Designing a minibinder against a DUF3168 domain-containing protein

The surface to be covered on this DUF3168 domain-containing protein spans a helix with greasy and aromatic side chains, strands that offer prolines, a tyrosine and backbone groups, and a loop carrying a methionine and acidic residues.

Target sequence: MSVQQAATALEDALRHVDGARVYRDPAGAVADPPALLVGPPRLTWEGICGGPTSATFVVYVMAAMDERAVSRLWELVPVVAAAIDEHVRDAVVTEANPGVFDAGGNNLPSYELTVEVAL

Starting binder, 70 residues long: SDEELFESASAFIKGAKELGNKKLERVVVSGLLELLPPEEAKEMAIRVLKAENYSDEEIEEILSQIPAFN

Predicted starting complex, target first:
């Protein structure tokens, strides 16, 4: 599986999540929460072939800036993780960390899911 | 758990402080009331703000904006 195929598979898996839209651009994502975004991967080479053997993606889960943001993220993050596990065979969600996603001065409360994909 | 809430809220407050986003600060602090009874939410808010190096004066200013804490 190529890096591009892995990124596309993650995006397709995320489209199964109700109540959030999948974006490819940060500006679109922060303008329309709840939003999901697949970030660029860290690539790892392990062994004798020339191509990378794994990719570590960050999947951003963003919520609207209101008093329900934490509870909404806690509801949404497990659903996102489950969609990845169900639809991307060679992917593992290893952790989810809270943070603030910022694009062009617009920012939203978010979780960052670390996703390891075998290539 | 209370520790997972503390970690999440602390991360959101840290980001809001770094970006100068006062609305997000208030939203995070008041949002604790969605998850905890008012007395516990106030205690958690103070704990989070202290962990992120807010002064007592800054903490009182933020809490004063949230009626359920006064």
């Amino acid at each position: 599986m190529s890096v591009q195929q892995a990124a596309t598979a993650l995006e397709d898996a995320l489209r199964h999540v109700d109540g959030a839209r999948v974006y490819r651009d940060p500006a679109g994502a922060v303008a329309d929460p709840p939003a999901l975004l697949v970030g660029p991967p860290r690539l790892t080479w392990e062994g004798i072939c020339g191509g990378p053997t794994s990719a570590t993606f960050v999947v951003y889960v963003m919520a609207a800036m209101d008093e329900r943001a934490v509870s909404r993220l806690w509801e949404l993050v497990p659903v996102v993780a489950a969609a990845i596990d169900e639809h991307v065979r060679d992917a593992v969600v290893t952790e989810a960390n809270p943070g603030v996603f910022d694009a062009g001065g617009n920012n939203l409360p978010s979780y960052e899911l670390t996703v390891e994909v075998a290539l | 758990s209370d520790e997972e809430l503390f970690e999440s809220a602390s991360a959101f407050i840290k980001g809001a402080k770094e970006l100068g986003n006062k609305k997000l600060e208030r939203v995070v602090v008041s949002g604790l009331l969605e998850l905890l009874p008012p007395e516990e939410a106030k205690e958690m808010a103070i704990r989070v703000l202290k962990a992120e190096n807010y002064s007592d004066e800054e903490i009182e200013e933020i809490l004063s904006q949230i009626p359920a804490f006064n």

The binder's first helix lies against the target's helix and strands, around W74, P98 and Y111, while its second runs past the target's M65 loop. All structures and outcomes here are computed predictions, not laboratory measurements. Each round alters the current lead, the best design up to that point.

What does F to S at position 12, in the binder's first helix, do?

Result: The modelled interaction gets much weaker. F12 nestles among the target's V70, L73, P98, G99, P109 and Y111, whereas with serine the binder cannot be placed reliably. A small polar side chain probably leaves this largely hydrophobic patch unfilled. The starting design stays.

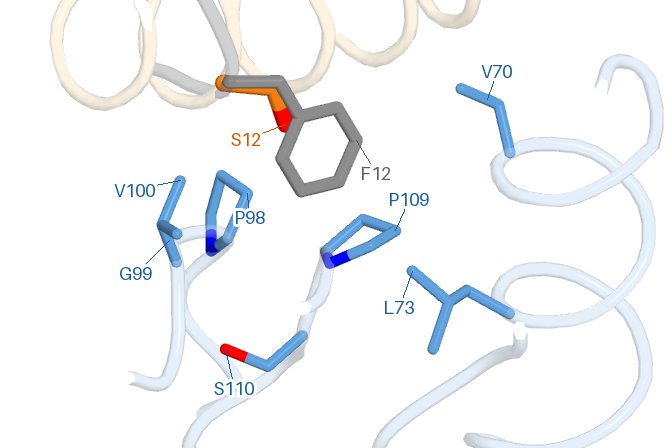
F to S at position 12, with the old side chain gray, the new one orange, and target residues including V70, L73 and P98 blue. The close-ups each come from a single predicted structure, whose polar contacts are dashed; some don't hold up in repeat predictions, and the text doesn't count them.

How do F to W at position 12, K to R at position 23 and S to I at position 30 fare together?

Result: The modelled interaction strengthens, and this becomes the current lead. W12 keeps phenylalanine's neighbours and adds hydrogen bonds to the target's backbone at G99 and S110. On the second helix, R23 gains a hydrogen bond to the backbone of target M65 and I30 rests against target E67, though L35 leaves target V70. This round alone cannot apportion the credit.

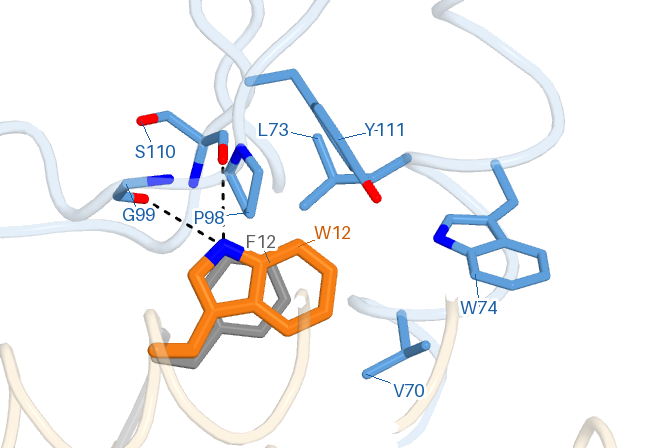
F to W at position 12, with target residues including G99, S110 and Y111.

What follows from S to Q at position 8, in the first helix?

Result: A far weaker modelled interaction, so serine stays. S8 touches the target's P98 and hydrogen bonds to its Y111. With glutamine no dependable arrangement emerges, perhaps because the longer side chain lacks room.

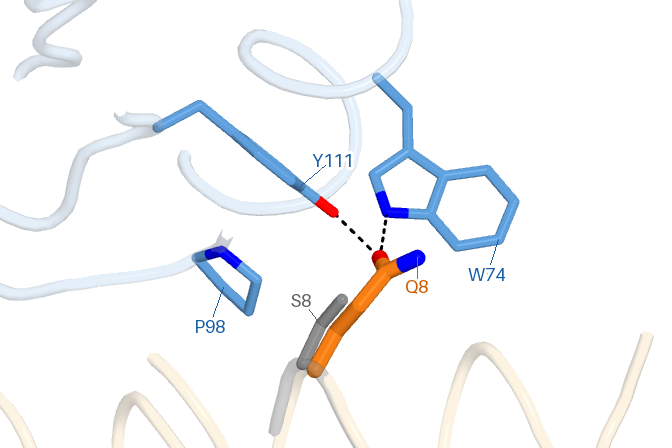
S to Q at position 8, beside target W74, P98 and Y111.

What about E to V at position 4, W to I at position 12 and E to Q at position 34?

Result: The modelled interaction weakens, and the set is dropped. V4 gains contact with target W74, but I12 retains only target P109 and loses the backbone hydrogen bonds. Q34 trades a salt bridge with target R68 for contact with E67. Either loss could contribute.

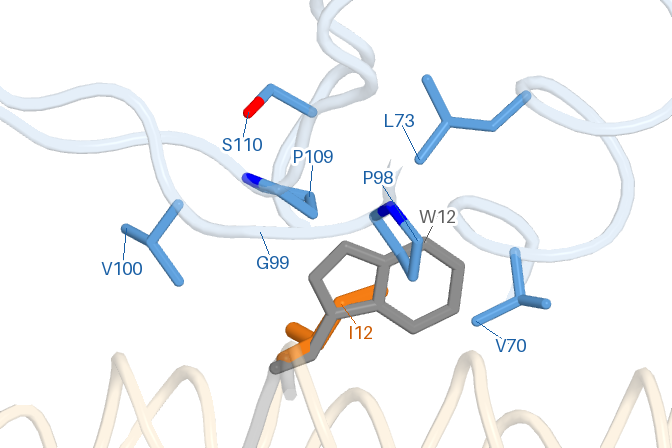
W to I at position 12, with target residues including V70, P98 and P109.

Does L to F at position 5, in the first helix, make a difference?

Result: It weakens the modelled interaction, so leucine remains. Both side chains lie against target W74, and the binder's L35 even regains target V70. The contacts do not explain the decline.

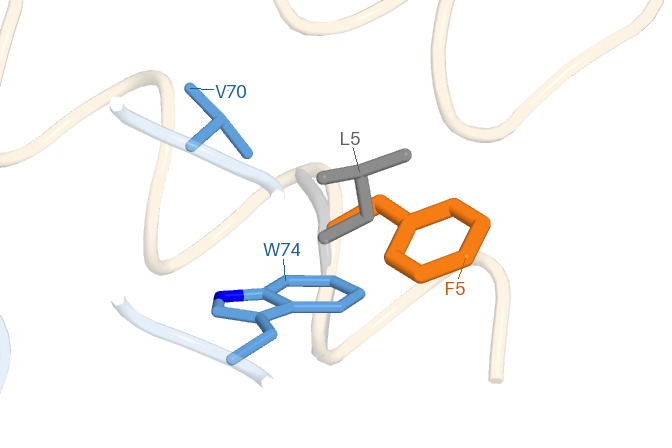
L to F at position 5, near target V70 and W74.

What happens with W to F at position 12 on its own?

Result: The modelled interaction gets weaker, and W12 is kept. Phenylalanine reaches the same target residues but forms no hydrogen bonds to G99 and S110. This isolates a benefit of tryptophan, plausibly from its larger ring system and its ring NH, a hydrogen bond donor.

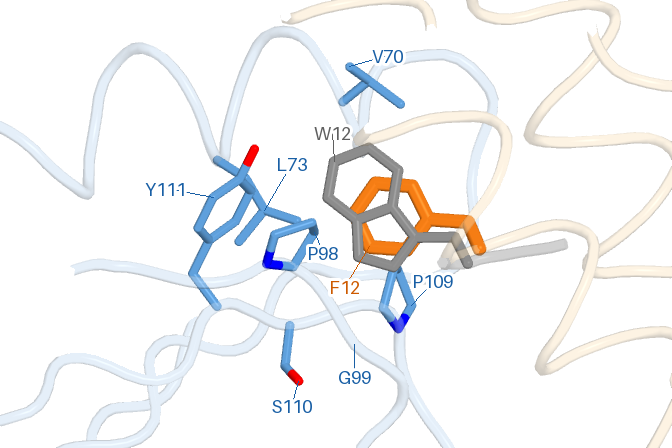
W to F at position 12, with target residues including G99, S110 and Y111.

How does the first helix take A to V at position 11?

Result: The modelled interaction grows stronger, and V11 joins the current lead. Both residues touch target P98, but valine's branched side chain may cover the proline ring more fully. The gain comes despite the binder's L19 losing target V100.

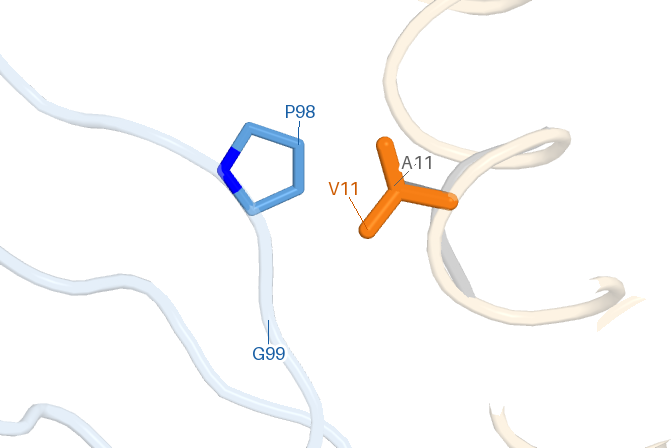
A to V at position 11, beside target P98 and G99.

What comes of E to Q at position 4, S to E at position 8, N to H at position 21 and L to S at position 35?

Result: The modelled interaction becomes far weaker, and none is retained. In the current lead, E4 meets target W74, S8 hydrogen bonds to target Y111, the loop residue N21 does so to target N107, and L35 covers target S71 and W74. The variant has no trustworthy placement, and no single replacement can be blamed.

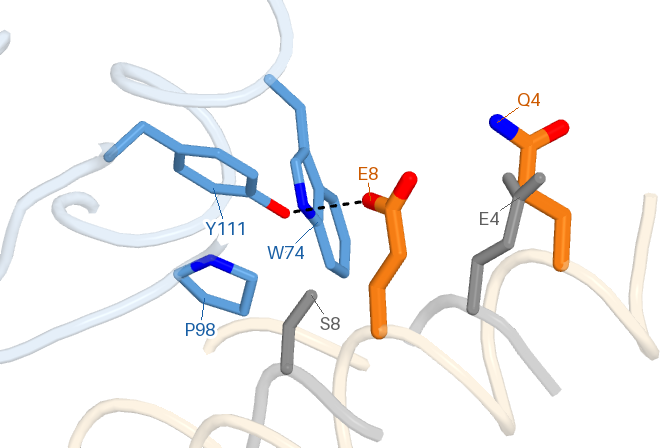
S to E at position 8 and E to Q at position 4, near target W74, P98 and Y111.

Does L to I at position 24, in the second helix, matter?

Result: Yes, the modelled interaction weakens, so L24 stays. Leucine contacts the target's M65, V100 and P109, while isoleucine gives up V100 and reaches N107 and L108. The two are equal in size, which suggests that the position of the branch affects the fit.

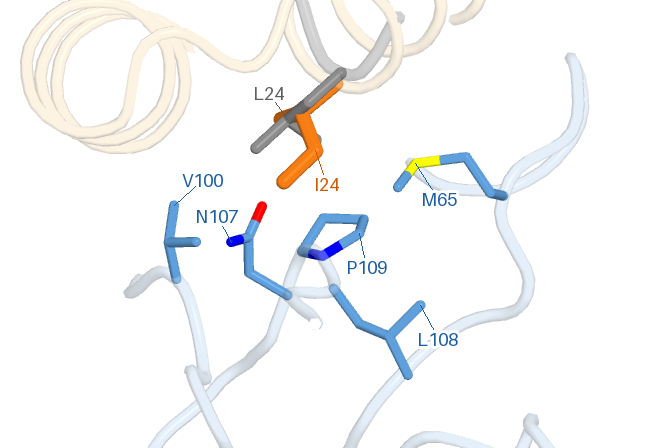
L to I at position 24, among target M65, V100, N107, L108 and P109.

And E to G at position 34, further along that helix?

Result: A stronger modelled interaction, and G34 is carried forward. Glutamate leans on target R68, whereas glycine only grazes target S71. Since contact is lost and glycine usually destabilizes helices, the gain has no evident explanation.

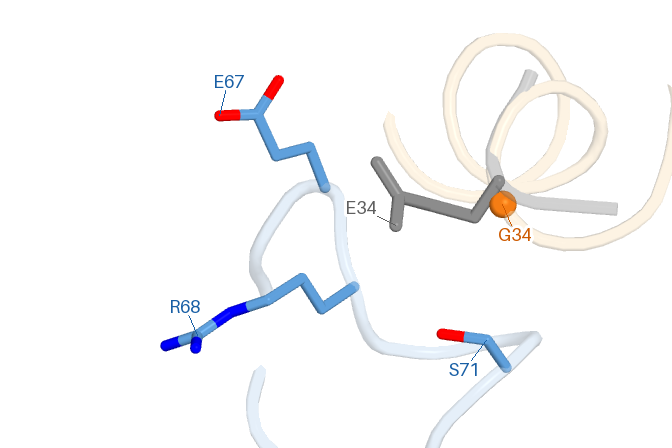
E to G at position 34, near target E67, R68 and S71.

What is the effect of V to T at position 11, W to L at position 12, R to M at position 23 and V to I at position 28?

Result: The modelled interaction weakens sharply, leaving the current lead unchanged. No convincing complex is predicted. Threonine brings polarity beside target P98, and the W12 and R23 side chains, both associated with hydrogen bonds to the target's backbone, are gone. V28 has only marginal contact with target V70 to begin with. These effects cannot be separated.

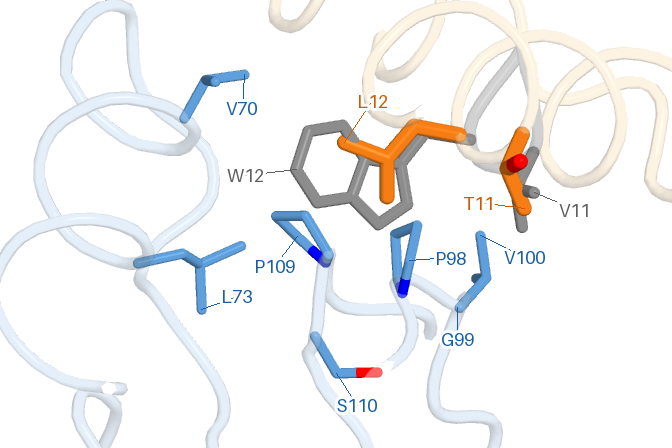
W to L at position 12 and V to T at position 11, with target residues including L73, P98 and G99.

Where do V to A at position 11, R to K at positions 23 and 26, and I to E at position 30 take the design?

Result: To a weaker modelled interaction, so all are discarded. A11 still touches target P98 but undoes an earlier gain. K23 loses the hydrogen bond to target M65, and E30 sits against target E67, where like charges may repel. Position 26 makes no lasting contact either way.

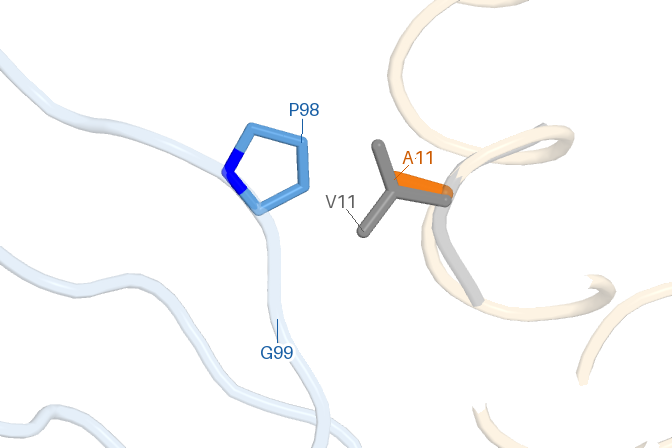
V to A at position 11, beside target P98 and G99.

What does I to K at position 30 do alone?

Result: It makes the modelled interaction much weaker, and I30 remains. Isoleucine rests against target E67, but lysine hardly reaches it despite the opposite charge. Nonpolar contact may count for more than charge here, although that scarcely explains so large a drop.

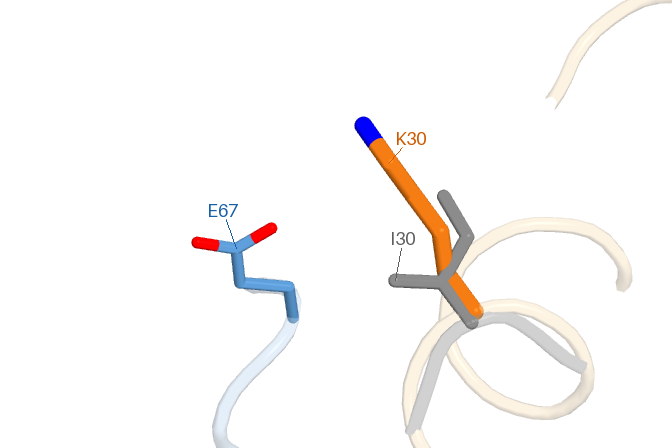
I to K at position 30, beside target E67.

How about S to A at position 1, G to K at position 15, E to K at position 40 and R to K at position 47?

Result: The modelled interaction gets stronger, and all enter the current lead. K15, in the first helix, lies against target V100, which glycine only skims, probably using the hydrocarbon part of its side chain. Position 1 still just brushes target W74, and positions 40 and 47, in the third helix, make no persistent contact. Meanwhile W12 loses target P109 and L35 loses target V70. K15 is a plausible contributor but is not tested alone.

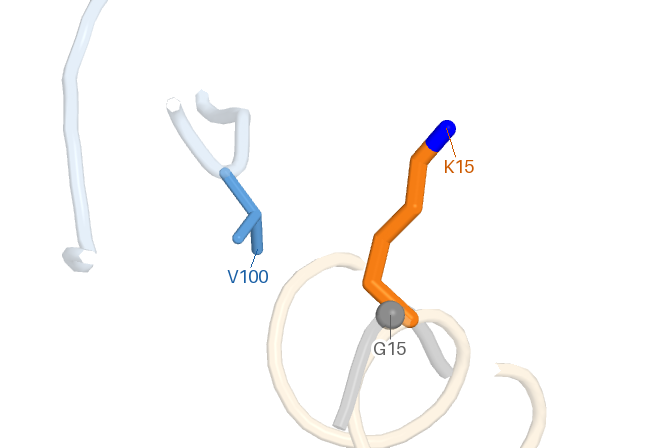
G to K at position 15, beside target V100.

What happens with S to E at position 8, I to K at position 30 and L to K at position 35?

Result: The modelled interaction is far weaker, and the set is rejected. Charges replace side chains that meet the target's P98, Y111, E67, S71 and W74, and the binder's placement becomes uncertain. K30 has already proved costly alone, but the others may add to the damage.

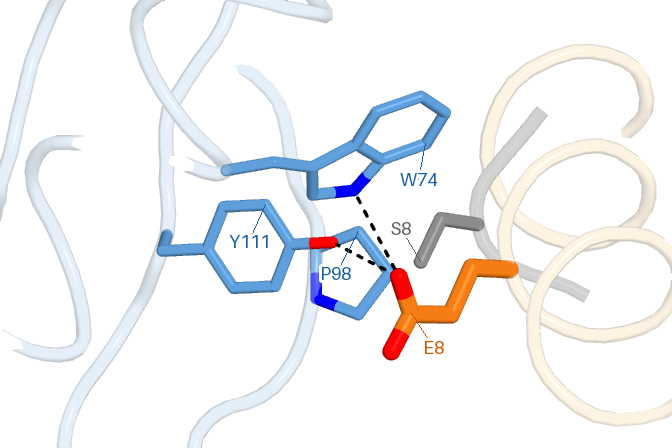
S to E at position 8, near target W74, P98 and Y111.

How does E to R at position 4, in the first helix, turn out?

Result: The modelled interaction weakens, so E4 stays. Glutamate lies against target W74. Arginine can stack on aromatic rings, but here it makes only glancing contact, which may account for the loss.

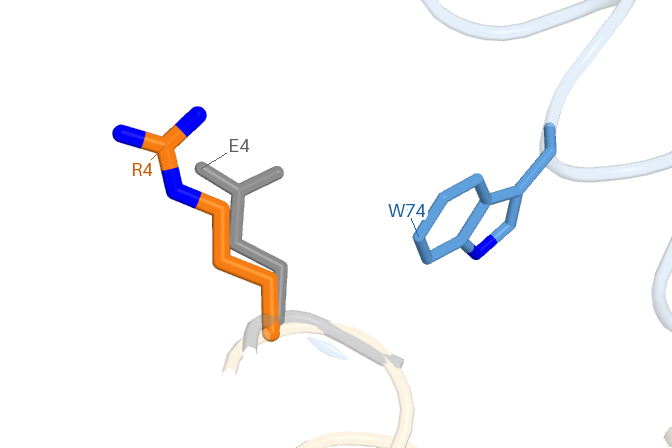
E to R at position 4, beside target W74.

What does S to V at position 8 bring?

Result: A much weaker modelled interaction, and serine is retained. The binder again finds no reliable seat. Valine lacks the hydroxyl for bonding to target Y111 and may crowd target P98. Together with the glutamine result, this suggests a need to be both small and polar.

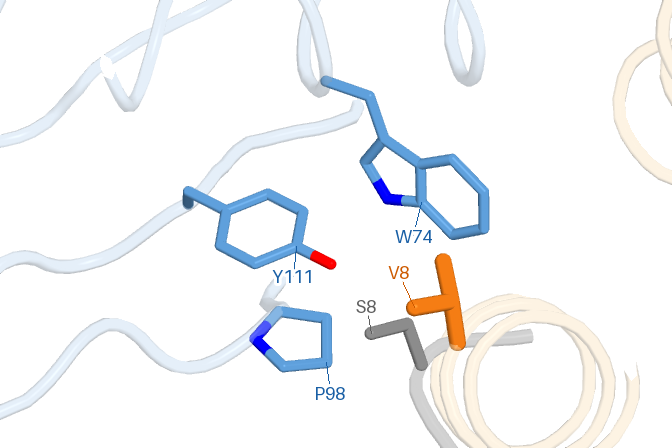
S to V at position 8, near target W74, P98 and Y111.

The best design overall comes from the round that introduces K15, and its modelled interaction is much stronger than the starting binder's, with a confidently predicted interface. It carries A1, V11, W12, K15, R23, I30, G34, K40 and K47.

Final sequence: ADEELFESASVWIKKAKELGNKRLERVVVIGLLGLLPPEKAKEMAIKVLKAENYSDEEIEEILSQIPAFN

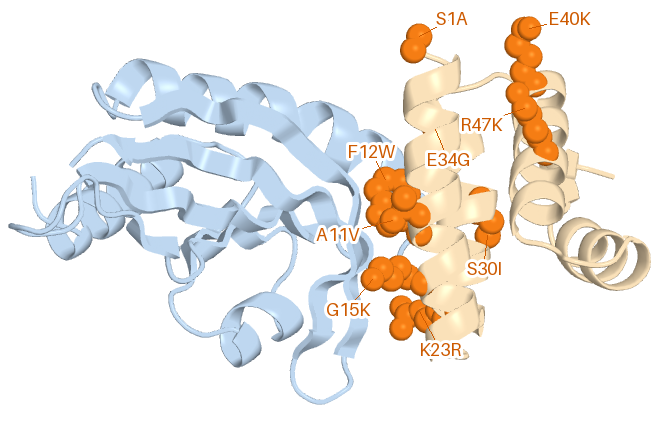
The final complex, with the target pale blue, the binder pale orange and side chains that differ from the start as orange spheres.

Against this target, the predictions favor tryptophan at binder position 12, filling the patch around target V70, L73, P98 and Y111 while hydrogen bonding to the strand backbone. Nearby they favor serine at 8 for target Y111, valine at 11 for target P98, and glutamate at 4 and leucine at 5 for target W74. On the second helix they prefer leucine at 24, isoleucine at 30 and, for unclear reasons, glycine over glutamate at 34. The binder's K15, N21, R23, V27 and L35 complete the interface, though none is tested alone. The predictions argue most strongly against serine at 12, larger side chains at 8 and lysine at 30.